The target was the mycofactocin system transcriptional regulator from Ruminococcus, possibly a single domain of it.

Target sequence: MDANVTDLRIVKTRTNIKNSLIDLLAEKNVSKITVTELAEKAMINRKTFYRHYNTVQDVVDDINYDIVNDVISHAKKSDRDGNNLVNQLNFIGLSIVENKEQINKILKNSPEVFGSGRSVELLKRFIEVSIRPVLNFKNETKLKYLVEFVVSGFISVYVRWFNDGCAESSEKLADAVNEFVLGALSEYVRPKS

Starting nanobody (numbered sequentially, as is the target): QVQLQESGGGLVQAGGSLRLSCAASGSTGRIFFMGWYRQAPGKQREFVAISNDEITSYAGSVKGRFTISRDNAKNTVYLQMNSLEPEDTAVYYCNVEEGLNEYWGQGTQVTVSA

All structures and binding effects described here were computed, and none is an experimental observation.

## Mutant 1

In R30→I/I50→V/L100→F, the nanobody's R30 (CDR1) had hydrogen-bonded to target N69 and S73, and I50 (CDR2) had rested on target V129. L100 (CDR3) had lain among target D61, Y65, R118, S119 and L122. The predicted effect on binding was strongly unfavorable. No reliable pose emerged, and the starting design remained the parent. Lost hydrogen bonds or a poor fit of the larger ring at position 100 could have been responsible.

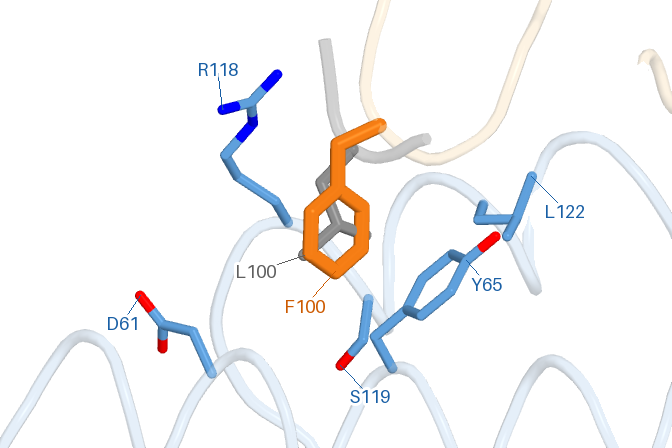
L100→F among target D61, Y65, R118, S119 and L122, with the old side chain gray, the new one orange and target residues blue. Dashes in these pictures mark polar contacts in a single prediction; the discussion ignores those that don't recur across predictions.

## Mutant 2

I55→D/N95→D replaced a CDR2 side chain lying against target V129 and S130, and a CDR3 hydrogen-bond partner of target R125. Modelled engagement fell far below the parent's, with no dependable pose. A carboxylate beside a valine may have been costly to desolvate, although neither edit was tested alone.

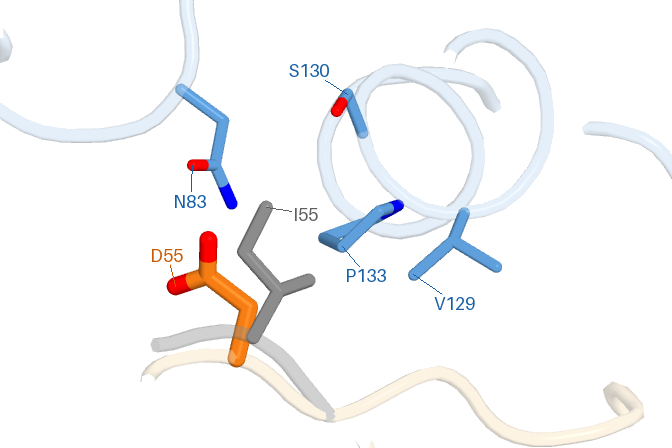
I55→D, overlaid on the parent's pose, near target V129, S130 and P133.

## Mutant 3

E97→Q/N101→D altered CDR3, where E97 had formed a salt bridge with target R125 and N101 a hydrogen bond with target R118. The predicted effect was strongly favorable, and this mutant became the parent. Q97 hydrogen-bonded to R125 and packed against it and target L122, while D101 formed a salt bridge with R118. Binder F33 lost its contact with L122. Moving the negative charge toward R118 while keeping a polar partner for R125 plausibly suited both arginines, but the edits' shares could not be separated.

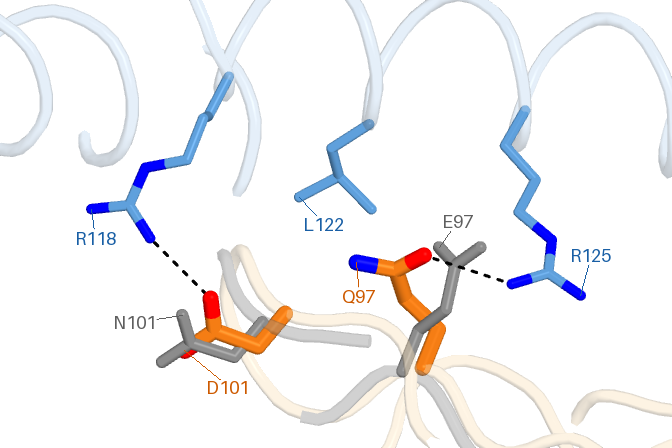
E97→Q/N101→D with target R118, L122 and R125.

## Mutant 4

E54→R/Q97→M changed a CDR2 residue that only grazed target K77 in the parent, along with the glutamine that contacted target L122 and R125. Binding was expected to be much weaker than the parent's, and the complex could not be modelled with confidence. Methionine could not reproduce the glutamine's hydrogen bond, and arginine may have been repelled by the nearby target lysines.

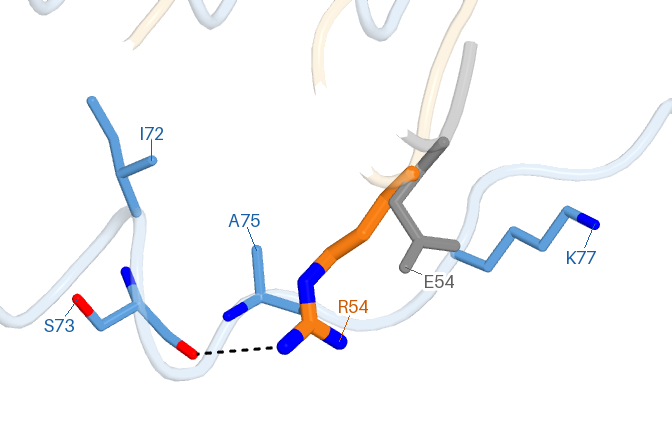
E54→R near target I72, S73, A75 and K77.

## Mutant 5

F32→G/F33→Y/I50→N altered the binder's main hydrophobic contacts. In CDR1, F32 had packed against target Y65, N69, I72 and L122, and F33 against target R125, F126 and V129, the last also touched by I50. Predicted affinity dropped sharply, and the pose was unresolved. Deleting one ring and making the other positions more polar probably weakened the nonpolar packing.

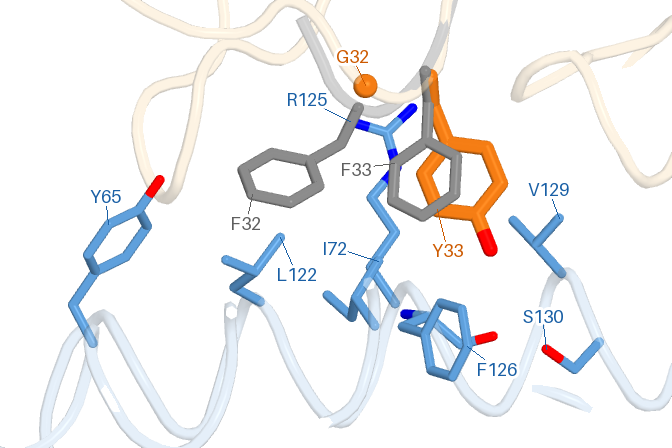
F32→G/F33→Y, overlaid on the parent's pose, with target Y65, I72, L122, R125, F126 and V129.

## Mutant 6

Before E54→S/S57→G/D101→E, E54 had brushed target K77 and D101 had paired with target R118. S57 (CDR2) had hydrogen-bonded to target R132 and packed against it and P133. The modelled complex seemed much more loosely bound. S54 made no persistent contact and G57 scarcely reached R132, whereas E101 kept the salt bridge. Loss of the serine's contacts was the most visible explanation, though not an isolated one.

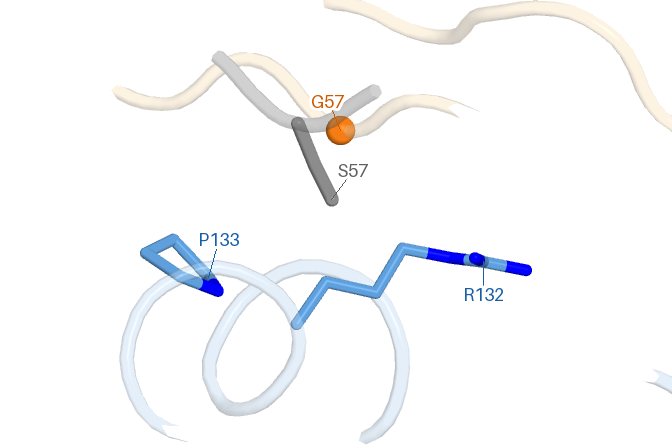
S57→G beside target R132 and P133.

## Mutant 7

F32→K/I50→Y/L100→Y replaced the binder side chains covering target Y65, I72, L122 and V129, among other residues. The prediction was strongly unfavorable, and no credible pose was obtained. Lysine would have placed a charge on a largely nonpolar surface, and the tyrosines may have been too bulky for sites that held aliphatic residues.

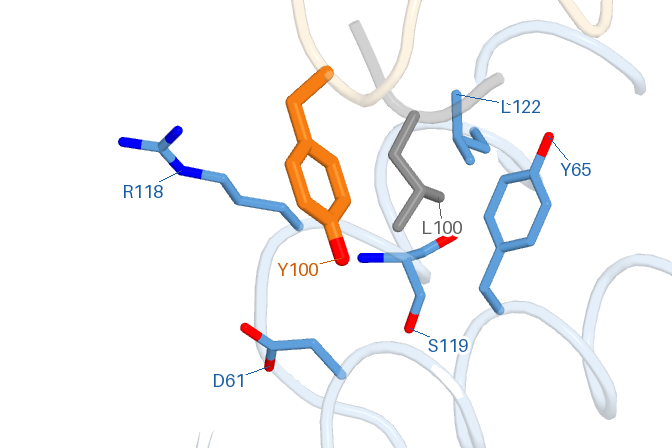
L100→Y among target D61, Y65, R118, S119 and L122.

## Mutant 8

R30→N/F33→Y/E102→Y involved the hydrogen-bond donor to target N69 and S73, the ring against target R125, F126 and V129, and a CDR3 glutamate paired with R125. Computed engagement was greatly reduced relative to the parent, and the binder's placement was uncertain. The shorter residue at position 30 and the missing charge at position 102 could each have cost polar contacts. As in mutant 5, the added hydroxyl at position 33 could not be judged separately.

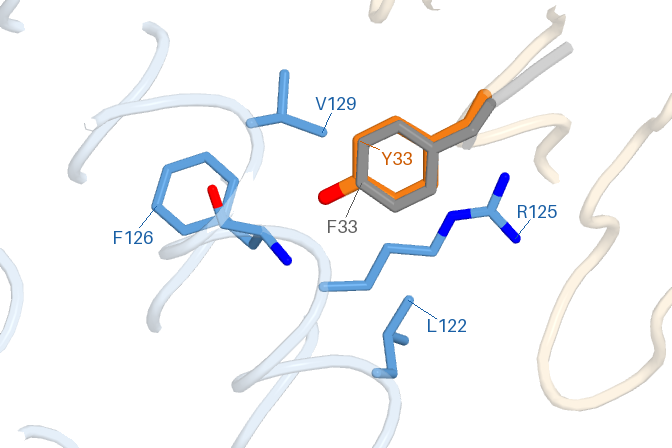
F33→Y beside target L122, R125, F126 and V129.

## Mutant 9

R30→G/F33→M was confined to CDR1, where R30 had bonded to target N69 and S73 and F33 had contacted target R125, F126 and V129. The predicted effect on binding was strongly unfavorable. G30 had no lasting contact, and M33 kept R125 and F126 but lost V129. Both the arginine's reach and the ring's breadth may have mattered.

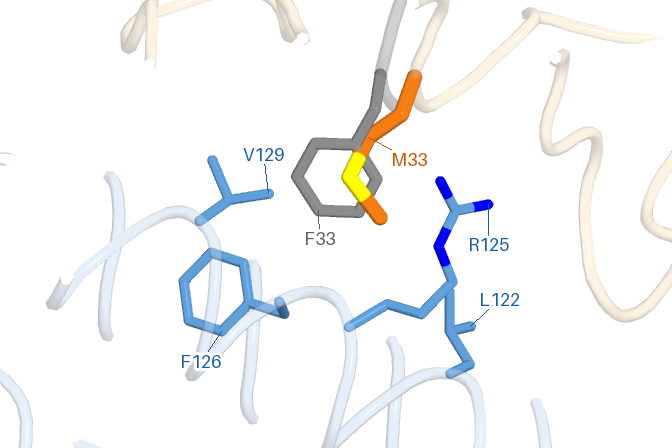
F33→M beside target L122, R125, F126 and V129.

## Mutant 10

R30→H/L100→N replaced the same arginine and the leucine seated among target D61, Y65, R118, S119 and L122. Binding was predicted to be far weaker than the parent's. H30 only skimmed Y65. N100 retained Y65, R118 and S119 and gained a hydrogen bond to S119, but lost D61 and L122. Binder I55 also lost target S130. The new hydrogen bond apparently did not compensate for the lost packing and R30 bonds.

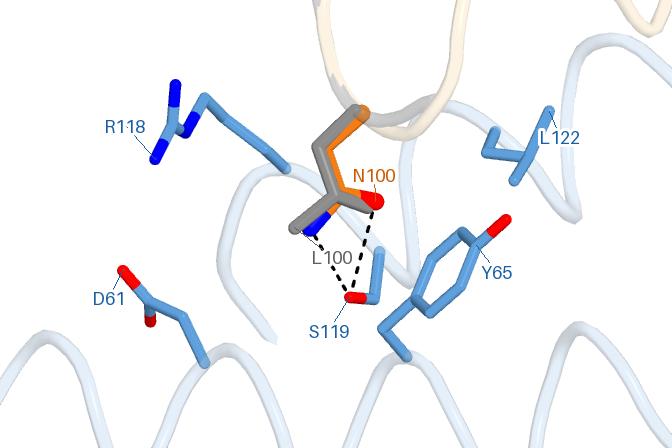
N100, from L100→N, among target D61, Y65, R118, S119 and L122.

## Mutant 11

T56→I/Q97→E changed a CDR2 residue in marginal contact with target P133 and restored the original glutamate where Q97 had met target L122 and R125. Modelled affinity fell steeply, with no trustworthy pose. The result was consistent with a preference for the neutral amide at position 97. However, the starting design had adopted a pose with E97, so I56 or the added acid near binder D101 may have contributed.

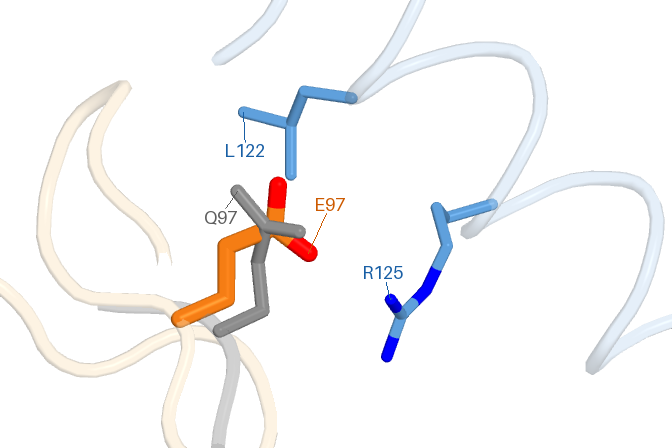
Q97→E beside target L122 and R125.

## Mutant 12

N52→L/E54→R/Q97→M combined the edits of mutant 4 with one at CDR2 residue N52, which had lightly touched target F126. The complex again seemed far more loosely bound than the parent's in the model, and no pose was well defined. Leucine did not rescue the other edits, and its own effect remained unknown.

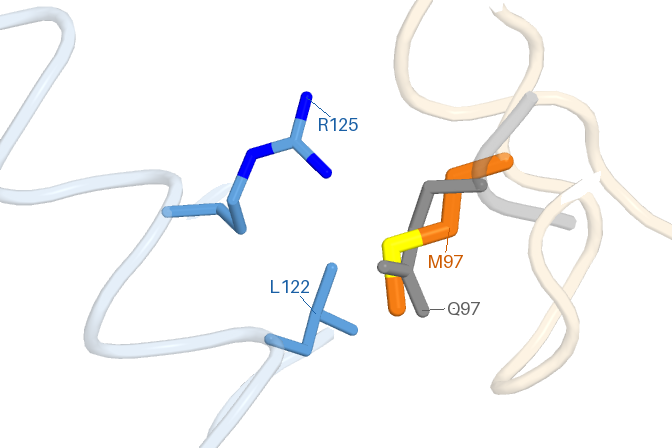
Q97→M beside target L122 and R125.

## Mutant 13

I55→H/Y58→F/A59→E lay in CDR2. I55 had packed against target V129 and S130, while Y58 and A59 had only grazed target R132 and E140, respectively. The predicted effect was unfavorable. H55 held no stable contact, and F58 and E59 remained peripheral. Together with mutant 2, this suggested a preference for a nonpolar residue at position 55.

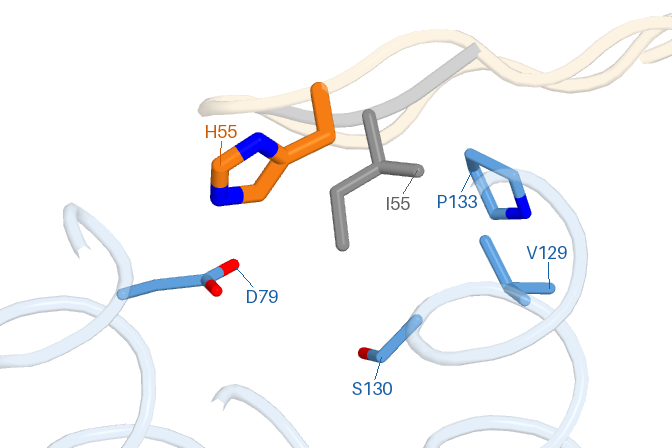
I55→H near target D79, V129, S130 and P133.

## Mutant 14

Before N52→D/N95→E/G99→K, N52 had brushed target F126, N95 had hydrogen-bonded to target R125, and G99 (CDR3) had scarcely touched target Y65 and L122. Computed engagement improved on the parent's, and this mutant replaced it. D52 formed a salt bridge with target K76, and E95 with R125. K99 packed against Y65, although it came near the like charge of target R14. Better charge pairing and added packing probably outweighed that repulsion. Unlike D95 in mutant 2, E95 had a longer side chain and was accompanied by an intact I55, and either difference could have mattered.

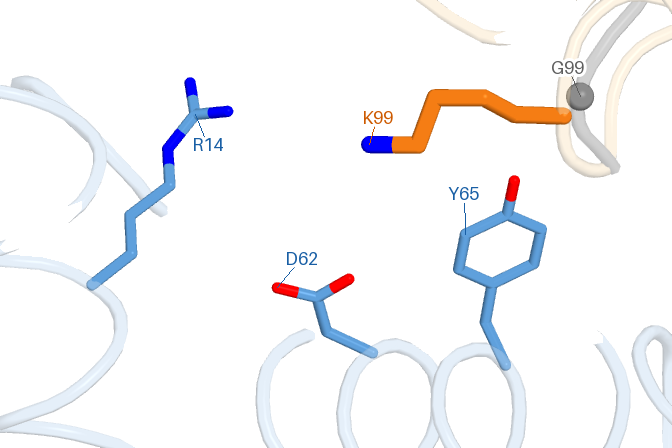
G99→K near target R14, D62 and Y65.

## Mutant 15

I50→N/Y58→H replaced the isoleucine against target V129 and the tyrosine at the edge of target R132. The prediction was unfavorable, and the parent was retained. N50 made only faint contact with target R125 and V129, and H58 stayed marginal. The binder's framework residue Y37 also lost a hydrogen bond to R125. A polar amide was probably a poor substitute for nonpolar contact with the valine.

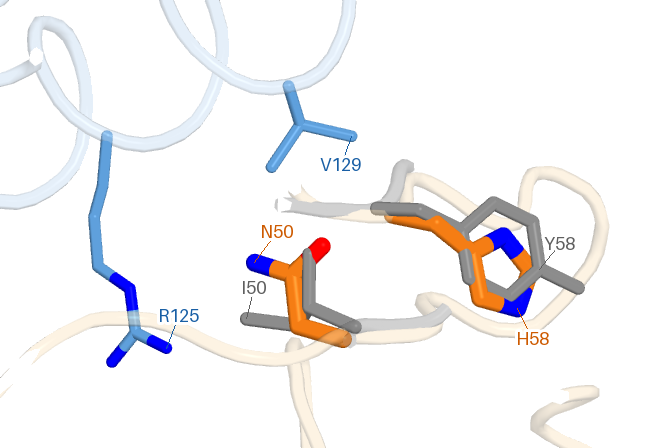
I50→N/Y58→H, shown with target R125 and V129.

## Final design and target preferences

Mutant 14 was the best design overall, carrying N52→D/N95→E/E97→Q/G99→K/N101→D relative to the start. It was predicted to bind far better than the starting nanobody, with a confidently modelled interface.

Final sequence: QVQLQESGGGLVQAGGSLRLSCAASGSTGRIFFMGWYRQAPGKQREFVAISDDEITSYAGSVKGRFTISRDNAKNTVYLQMNSLEPEDTAVYYCEVQEKLDEYWGQGTQVTVSA

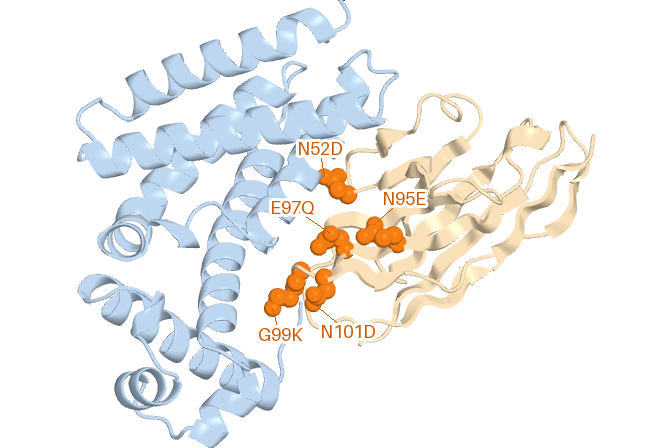
The final complex, with the target pale blue, the binder pale orange and side chains that differ from the start as orange spheres.

Because edits were always combined, preferences at single positions were inferences. The predictions favored a nonpolar center: phenylalanines at binder positions 32 and 33 and leucine at 100 against target Y65, I72, L122, F126 and V129, with isoleucines at 50 and 55 against V129.

Around it, they favored acidic binder residues facing the target's basic ones: D52 and D53 at K76, E95 and E102 at R125, and D101 at R118. Neutral hydrogen-bonding residues also featured, with binder Q97 and Y37 at target R125 and S57 at target R132, where framework F47 packed as well. A long donor, R30, reached target N69 and S73.

The predictions disfavored mutants that made the center polar or charged, removed its rings, or put aromatics in place of I50 or L100. Mutants that replaced R30, S57 or Q97 also fared worse.